The surface I want to show you is a patch of 4a-hydroxytetrahydrobiopterin dehydratase from Saccharomycetales incertae sedis, made up of a helix face, the edge of a strand and some histidine-bearing loops. A 64-residue minibinder covered it. Every structure and every effect on binding here came from prediction, so take them as presumably sensible guesses rather than measurements.

Here is the target: MINKISKIPPIKLTSQQITGNLIGLRNWVCKDNNTSISKDFNFKNFEDTWSFLTKISMRSHLIGHHPTIVNTYNKVNLKLTTHDCNGLSDIDFKMAKKFDDYYKNYE

And here is the starting binder: SEEELEELRRYRDLMMMLLAPFIAYFMLQEERRRHGHHHHGHHYRATFEYELSDGGKVKFTIEQ

Modelled complex:
Amino acid sequence: MINKISKIPPIKLTSQQITGNLIGLRNWVCKDNNTSISKDFNFKNFEDTWSFLTKISMRSHLIGHHPTIVNTYNKVNLKLTTHDCNGLSDIDFKMAKKFDDYYKNYE
Amino acid sequence: SEEELEELRRYRDLMMMLLAPFIAYFMLQEERRRHGHHHHGHHYRATFEYELSDGGKVKFTIEQ
């Protein structure tokens, strides 16, 4: 059984919308000509890093939307984009906000 | 059915994301085996990459 949040085609955000959404985030930066957002996360050890990645994986499955995840020991880079619209959509920012909330437990 | 296939792909993606650290660990052990076990002070590195069905990617690098 899929827990589907939305199957409505995503809408590519304008530059103004991207700027507005970034205000509500911490240390996320635009990449790839404003088609993605990226953030580096740091942890004290692998155990914390792994628990964070598990939460990311479960949230991504729940939403049906996945970041690009690059992990090296206690460091994680997350990049979000919406391939269906070749850019950023609301879901990228909703997920970035949620990931920031998860990260608060490790700061 | 097509719905069933899509559901299987979603579970496959979840499994690959959760297994990535283990797959990277296994790959790291193979890298150490290829270069011998007596390398002192050197870091071994293995990287596992998998493209998810929506175009996202997991890239997990483990070092020792």
């Amino acid at each position: 059984m899929i827990n589907k949040i939305s199957k409505i085609p995503p809408i590519k955000l304008t530059s103004q919308q991207i700027t507005g959404n970034l205000i509500g985030l911490r240390n996320w930066v635009c990449k790839d000509n404003n088609t993605s957002i990226s953030k580096d996360f740091n942890f004290k050890n692998f155990e914390d890093t792994w628990s964070f990645l598990t939460k990311i994986s479960m949230r991504s499955h729940l939403i049906g939307h996945h970041p690009t995840i690059v992990n090296t020991y206690n460091k994680v880079n997350l990049k979000l984009t919406t391939h269906d619209c070749n850019g950023l959509s609301d879901i990228d920012f909703k997920m970035a906000k949620k990931f920031d909330d998860y990260y608060k437990n490790y700061e | 059915s097509e719905e069933e296939l899509e559901e299987l792909r979603r579970y496959r993606d979840l499994m690959m994301m959760l297994l990535a650290p283990f797959i990277a660990y296994f790959m790291l052990q193979e890298e150490r085996r290829r270069h011998g076990h007596h390398h002192h002070g050197h870091h071994y590195r293995a990287t596992f990459e998998y493209e998810l069905s929506d175009g996202g990617k997991v890239k997990f690098t483990i070092e020792q």

The binder laid its helix against target W50, T54, S57, M58 and H61, paired its second strand with target I69 and N71, and reached target H66 with a loop. This was the first baseline, meaning the best design so far, on which each new design was built.

We begin in the binder's loop, with D54→A. Its predicted effect on binding, judged against the baseline, was a reduction. The aspartate had rested against target H66, hydrogen-bonding to both its backbone and its side chain. Alanine cannot make those bonds, which may be why the binder could no longer be placed reliably.

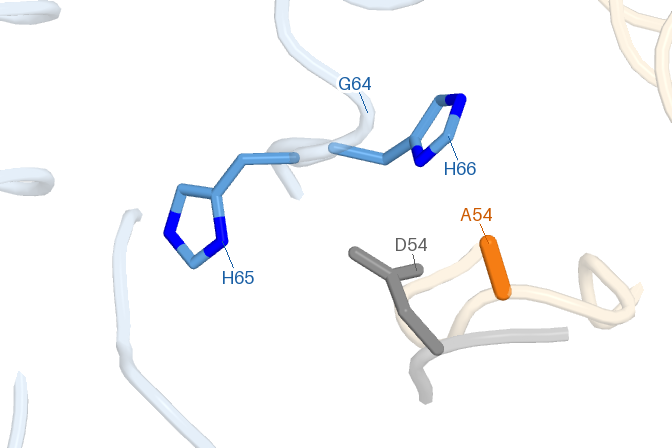
D54→A beside target G64, H65 and H66, with the old side chain gray, the new one orange and target residues blue. Each close-up shows one of several predicted models, with close polar atoms joined by dashes; some don't hold up in repeat predictions, and the text doesn't count them.

At the same position, the D54→E change hurt predicted binding, again leaving the pose uncertain. Glutamate kept the charge but added a carbon, so I infer that the bonds to target H66 depended on aspartate's particular reach.

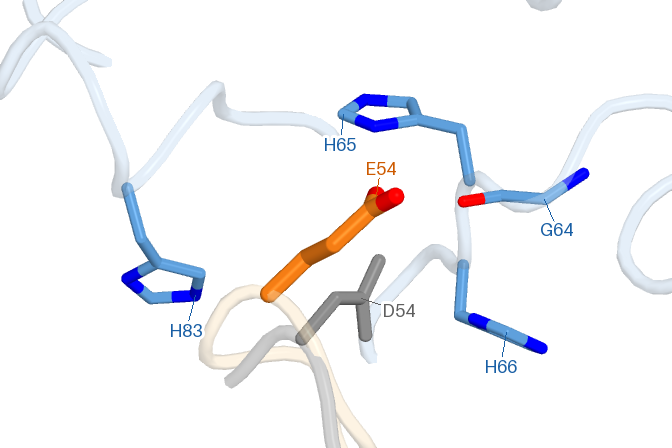
D54→E laid onto the baseline's pose, near target G64, H65, H66 and H83.

Next came K59→A, in the second strand: a probable wash for binding. Like lysine, alanine paired through its backbone with target I69 and N71 and touched V70. The long, charged side chain seemed dispensable, though the baseline kept it.

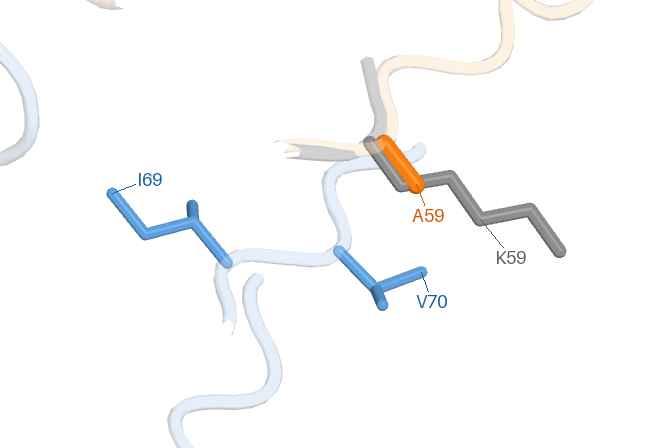
K59→A with target I69 and V70.

K57→V is worth a look, because it improved predicted binding. Valine preserved lysine's contact with target T68 and its backbone pairing with I69, and its backbone gained a hydrogen bond to T68. A compact, nonpolar residue that is comfortable in strands may have settled this pairing. The edit entered the baseline.

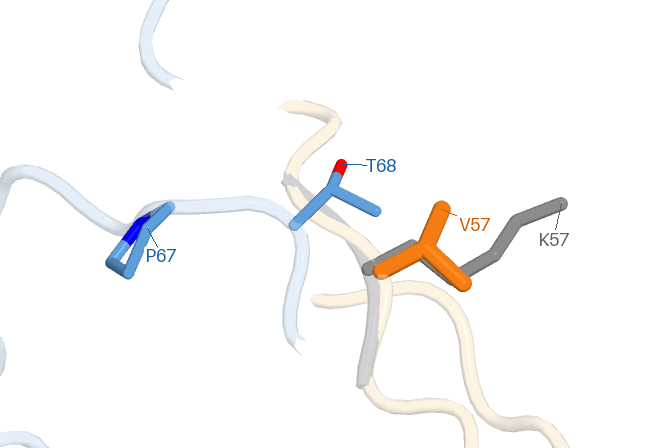
K57→V with target P67 and T68.

After E3→A, the binder likely bound as before. Neither residue made steady contact with the target from this early position in the helix, and the edit was left behind.

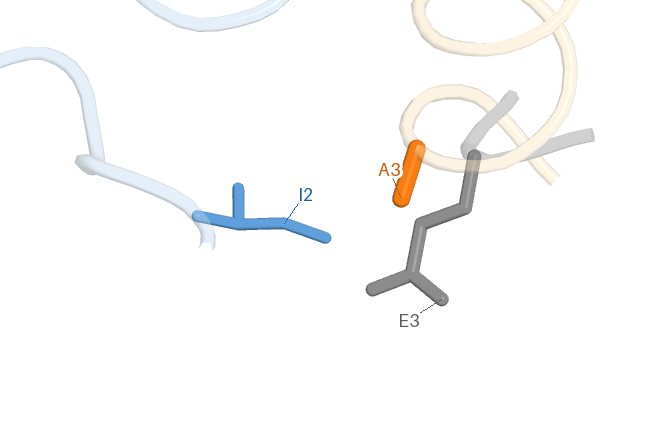
E3→A with target I2.

From what the model said, L18→Q + V58→T + E63→D likely diminished binding. In the helix, L18 had lain against target T54, S57 and M58. In the strand, V58 had grazed target I69, while E63 had leaned on Y73 and bonded to it through the backbone. No dependable pose emerged afterward. Making a greasy contact polar is a plausible cost, but these edits were never separated.

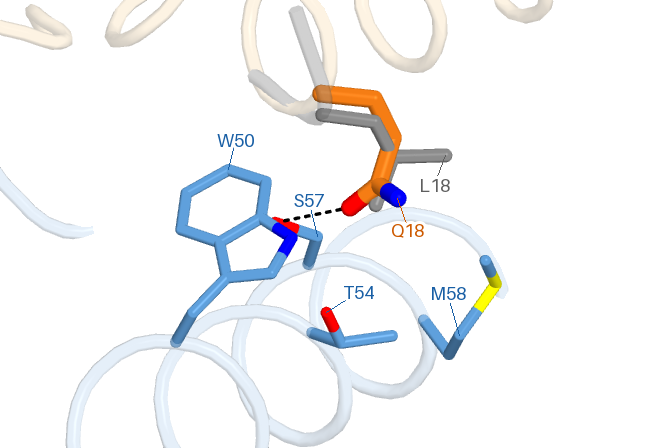
L18→Q with target W50, T54, S57 and M58.

The computed effect of G56→L on binding, relative to the baseline, was a large reduction. Glycine, near the start of the second strand, had only brushed target H66, P67, T68 and H83. With leucine the binder found no convincing placement, suggesting that this corner lacked room for so large a side chain.

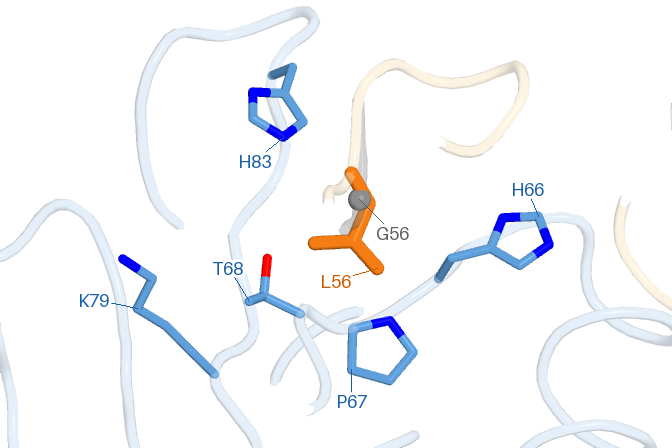
G56→L laid onto the baseline's pose, among target H66, P67, T68, K79 and H83.

Back in the helix, the L14→A change hurt predicted binding badly. Leucine had nestled among target S57, M58 and H61. Alanine presumably fell too short to fill that space, and the complex became uncertain.

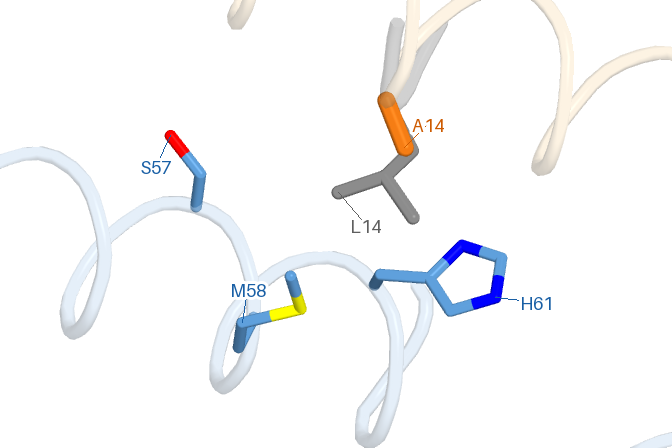
L14→A laid onto the baseline's pose, facing target S57, M58 and H61.

Then V57→D: a large predicted impairment. Valine had sat against target T68 and paired with I69, whereas aspartate gave no trustworthy pose. Aspartate is charged and a poor strand former, and either property could have unsettled the pairing.

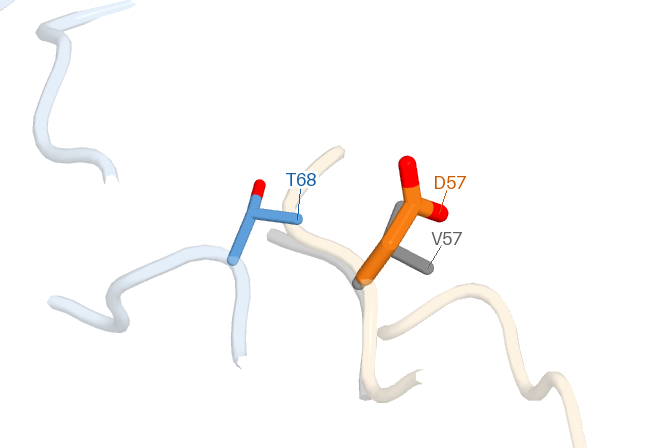
V57→D with target T68.

M17→Y deserves a look, because it impaired modelled binding. From the binder's helix, methionine had touched target S57, S60 and H66. Tyrosine kept those contacts, reached H61 and hydrogen-bonded to H66, but the pose shifted. Binder L14 lost target S57 and M58, and binder L18 lost T54. The strand slid too, with binder T61 now pairing with target I69, and binder E63 with target N71. Accommodating the ring apparently cost more than its new bond returned.

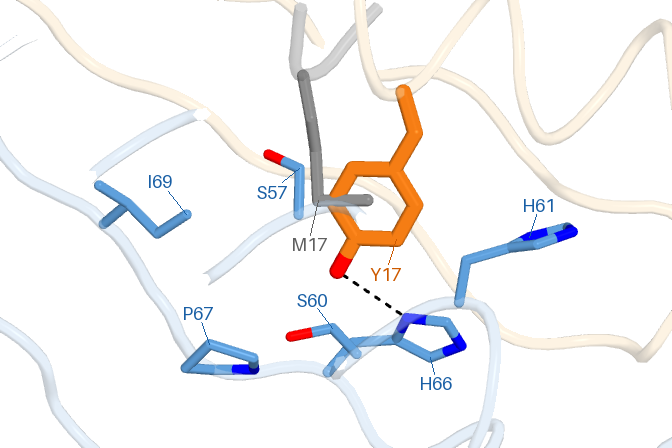
M17→Y with target S57, S60, H61, H66, P67 and I69.

After G56→A, the binder was predicted to bind tighter. Where glycine had hardly met the target, alanine pressed against H66. Binder V58 also settled onto target I69, although binder E63 lost its hold on Y73. Remember leucine here: the corner seemed to have space for a methyl group, but not for that much bulk. Alanine joined V57 in the baseline.

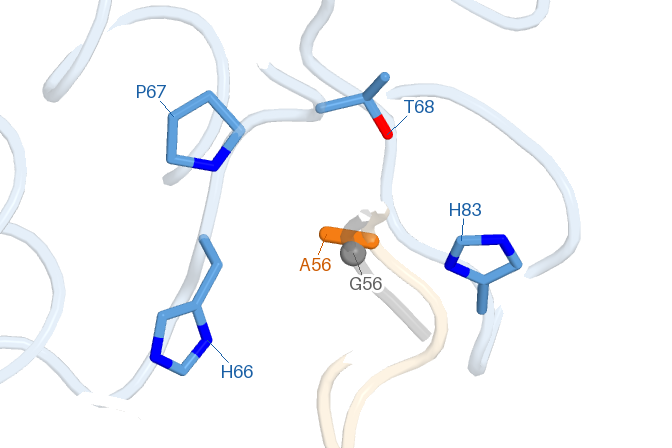
G56→A with target H66, P67, T68 and H83.

According to the model, M17→R likely diminished binding a great deal. Methionine's fit against target S57, S60 and H66 gave way to an unresolved pose. Taken with tyrosine, this suggested a site suited to a slim, flexible, uncharged side chain.

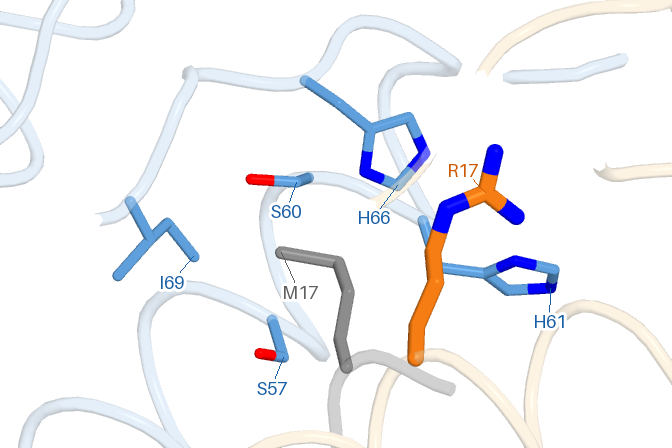
M17→R with target S57, S60, H61, H66 and I69.

Judged against the baseline, the predicted effect of K59→R was neutral. Arginine retained the backbone bonds to target I69 and N71 and the contact with V70. As with alanine, the backbone appeared to do the work, and lysine stayed.

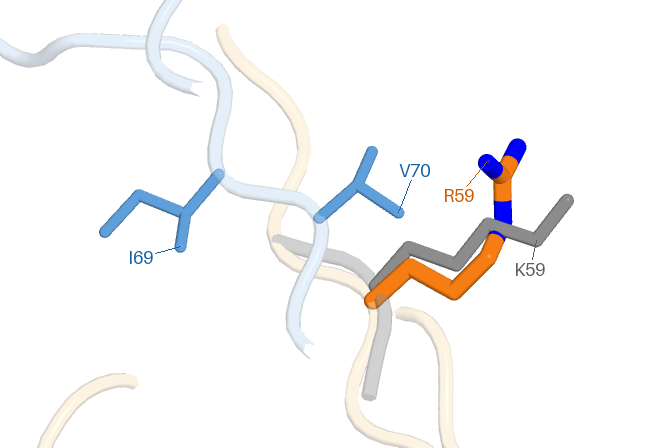
K59→R with target I69 and V70.

One step along the strand, the F60→N change helped predicted binding. Phenylalanine had lain against target L53, I69 and N71. Asparagine traded that packing for a hydrogen bond to N71, while its binder neighbour T61 gained contact with target T72 and backbone pairing with Y73. Perhaps the smaller, polar side chain let the strands lie closer. This design became the baseline.

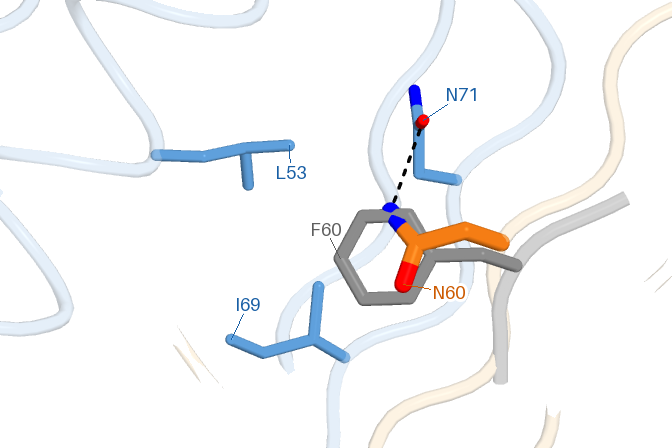
F60→N with target L53, I69 and N71.

Now M15→L + K59→R + I62→A: a probable improvement in modelled binding. Helix position 15 had no lasting target contact before or after. Arginine kept the backbone pairing but lost target V70, and alanine gave up isoleucine's contact with target F46. Meanwhile binder F22 picked up F46, target M58 passed from binder L18 to L14, and binder T61 lost its pairing with Y73. The helix may have reseated itself. K59→R alone had been neutral, and I cannot credit any single edit. All three were carried forward.

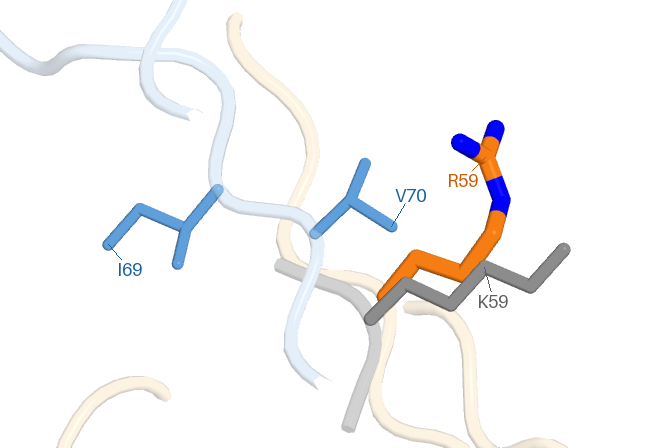
K59→R in the combined design, with target I69 and V70.

V57→N merits a moment, because it weakened predicted binding. Asparagine made the same backbone bonds to target T68 and I69 as valine, so the contacts did not explain the loss. Its weaker preference for strands is one possibility.

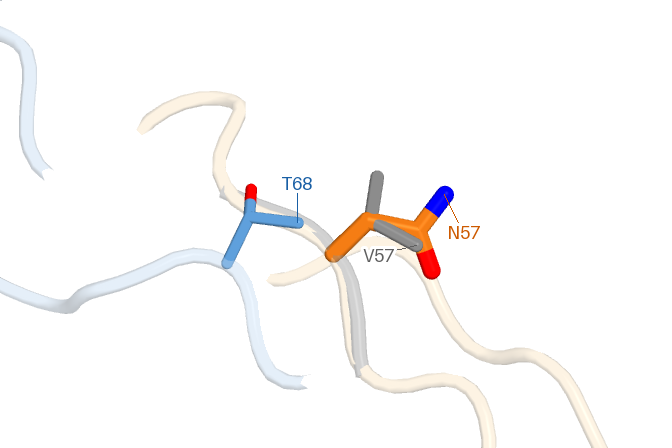
V57→N with target T68.

After V57→A, the binder was expected to bind much as before. The bonds to target T68 and I69 held, and binder G55 gained a backbone hydrogen bond to target H83. So valine's branching seemed unnecessary. What valine and alanine shared, unlike lysine, aspartate and asparagine, was a small nonpolar side chain. The baseline kept valine.

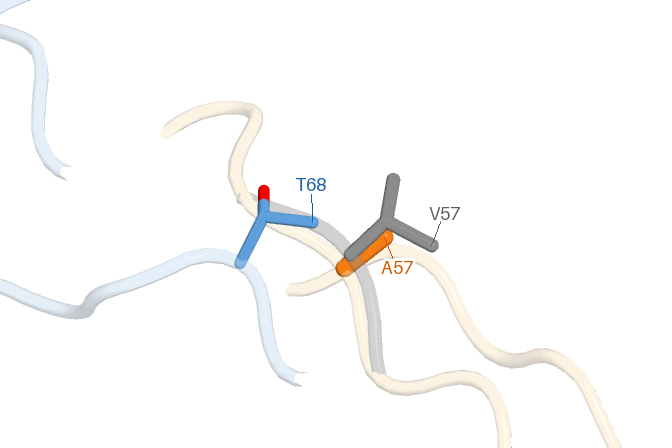
V57→A with target T68.

Going by the model, L8→M + Q29→M + H35→N likely had no effect on binding. None of these helix positions engaged the target consistently, with either the old residues or the new, and the edits were not kept.

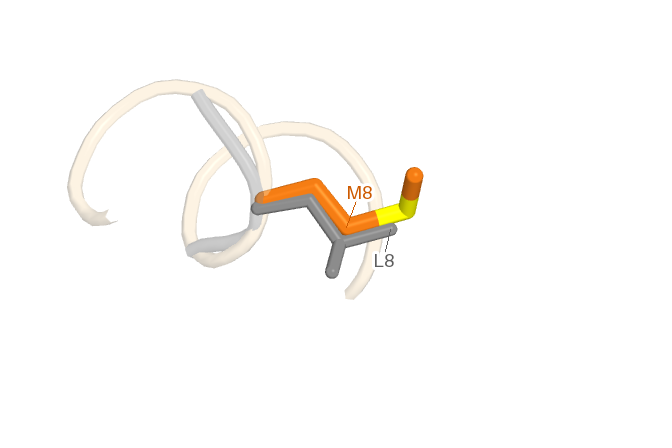
L8→M, with no target residue close enough to be drawn.

The predicted effect of E31→A + L52→M + V58→F, against the baseline, was a large reduction in binding. Helix position 31 remained without steady contact, and methionine in the first strand touched target H66 as leucine had. Where valine had skimmed target I69, phenylalanine pressed on both L53 and I69, and binder F22 lost target F46. The ring may have crowded the interface, but no design tested it alone.

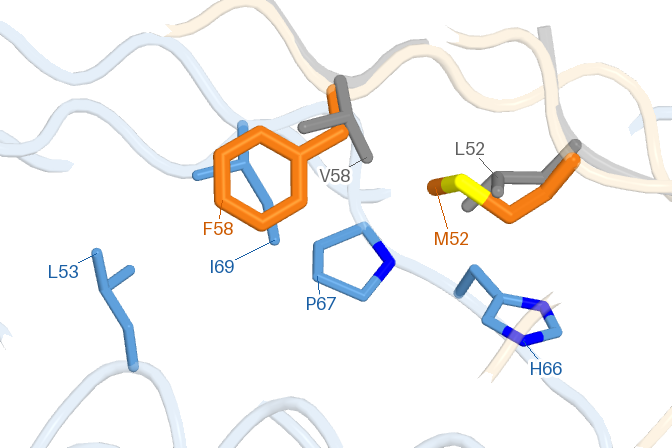
L52→M + V58→F with target L53, H66, P67 and I69.

The best design, then, carried M15→L + G56→A + K57→V + K59→R + F60→N + I62→A. It was predicted to bind far better than the start, with a confidently modelled interface.

Here is its sequence: SEEELEELRRYRDLLMMLLAPFIAYFMLQEERRRHGHHHHGHHYRATFEYELSDGAVVRNTAEQ

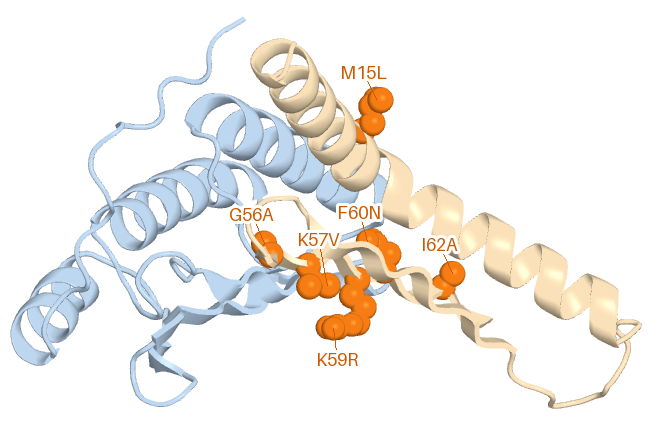
The whole final complex, with the target pale blue, the binder pale orange and the side chains that differ from the start as orange spheres.

So what did this target want? Along its helix, the predictions favored a largely nonpolar binder face: L14 against target S57, M58 and H61, M17 against S57, S60 and H66, and L18, P21 and F22 around W50, with binder R10 and Y11 meeting H61. The clearest evidence was for leucine's bulk at 14 and methionine's slim, uncharged chain at 17. Around target H66, they favored L52 alongside a hydrogen-bonding aspartate at binder 54 and an alanine at 56.

Along the target's strand, they favored backbone pairing through binder 57, 59 and 61, with a small nonpolar residue at 57, some freedom at 59, and asparagine at 60 bonding to target N71. And they argued against trimming 14, putting a ring or a positive charge at 17, shortening or lengthening 54, overfilling 56, or placing a charged or polar side chain at 57.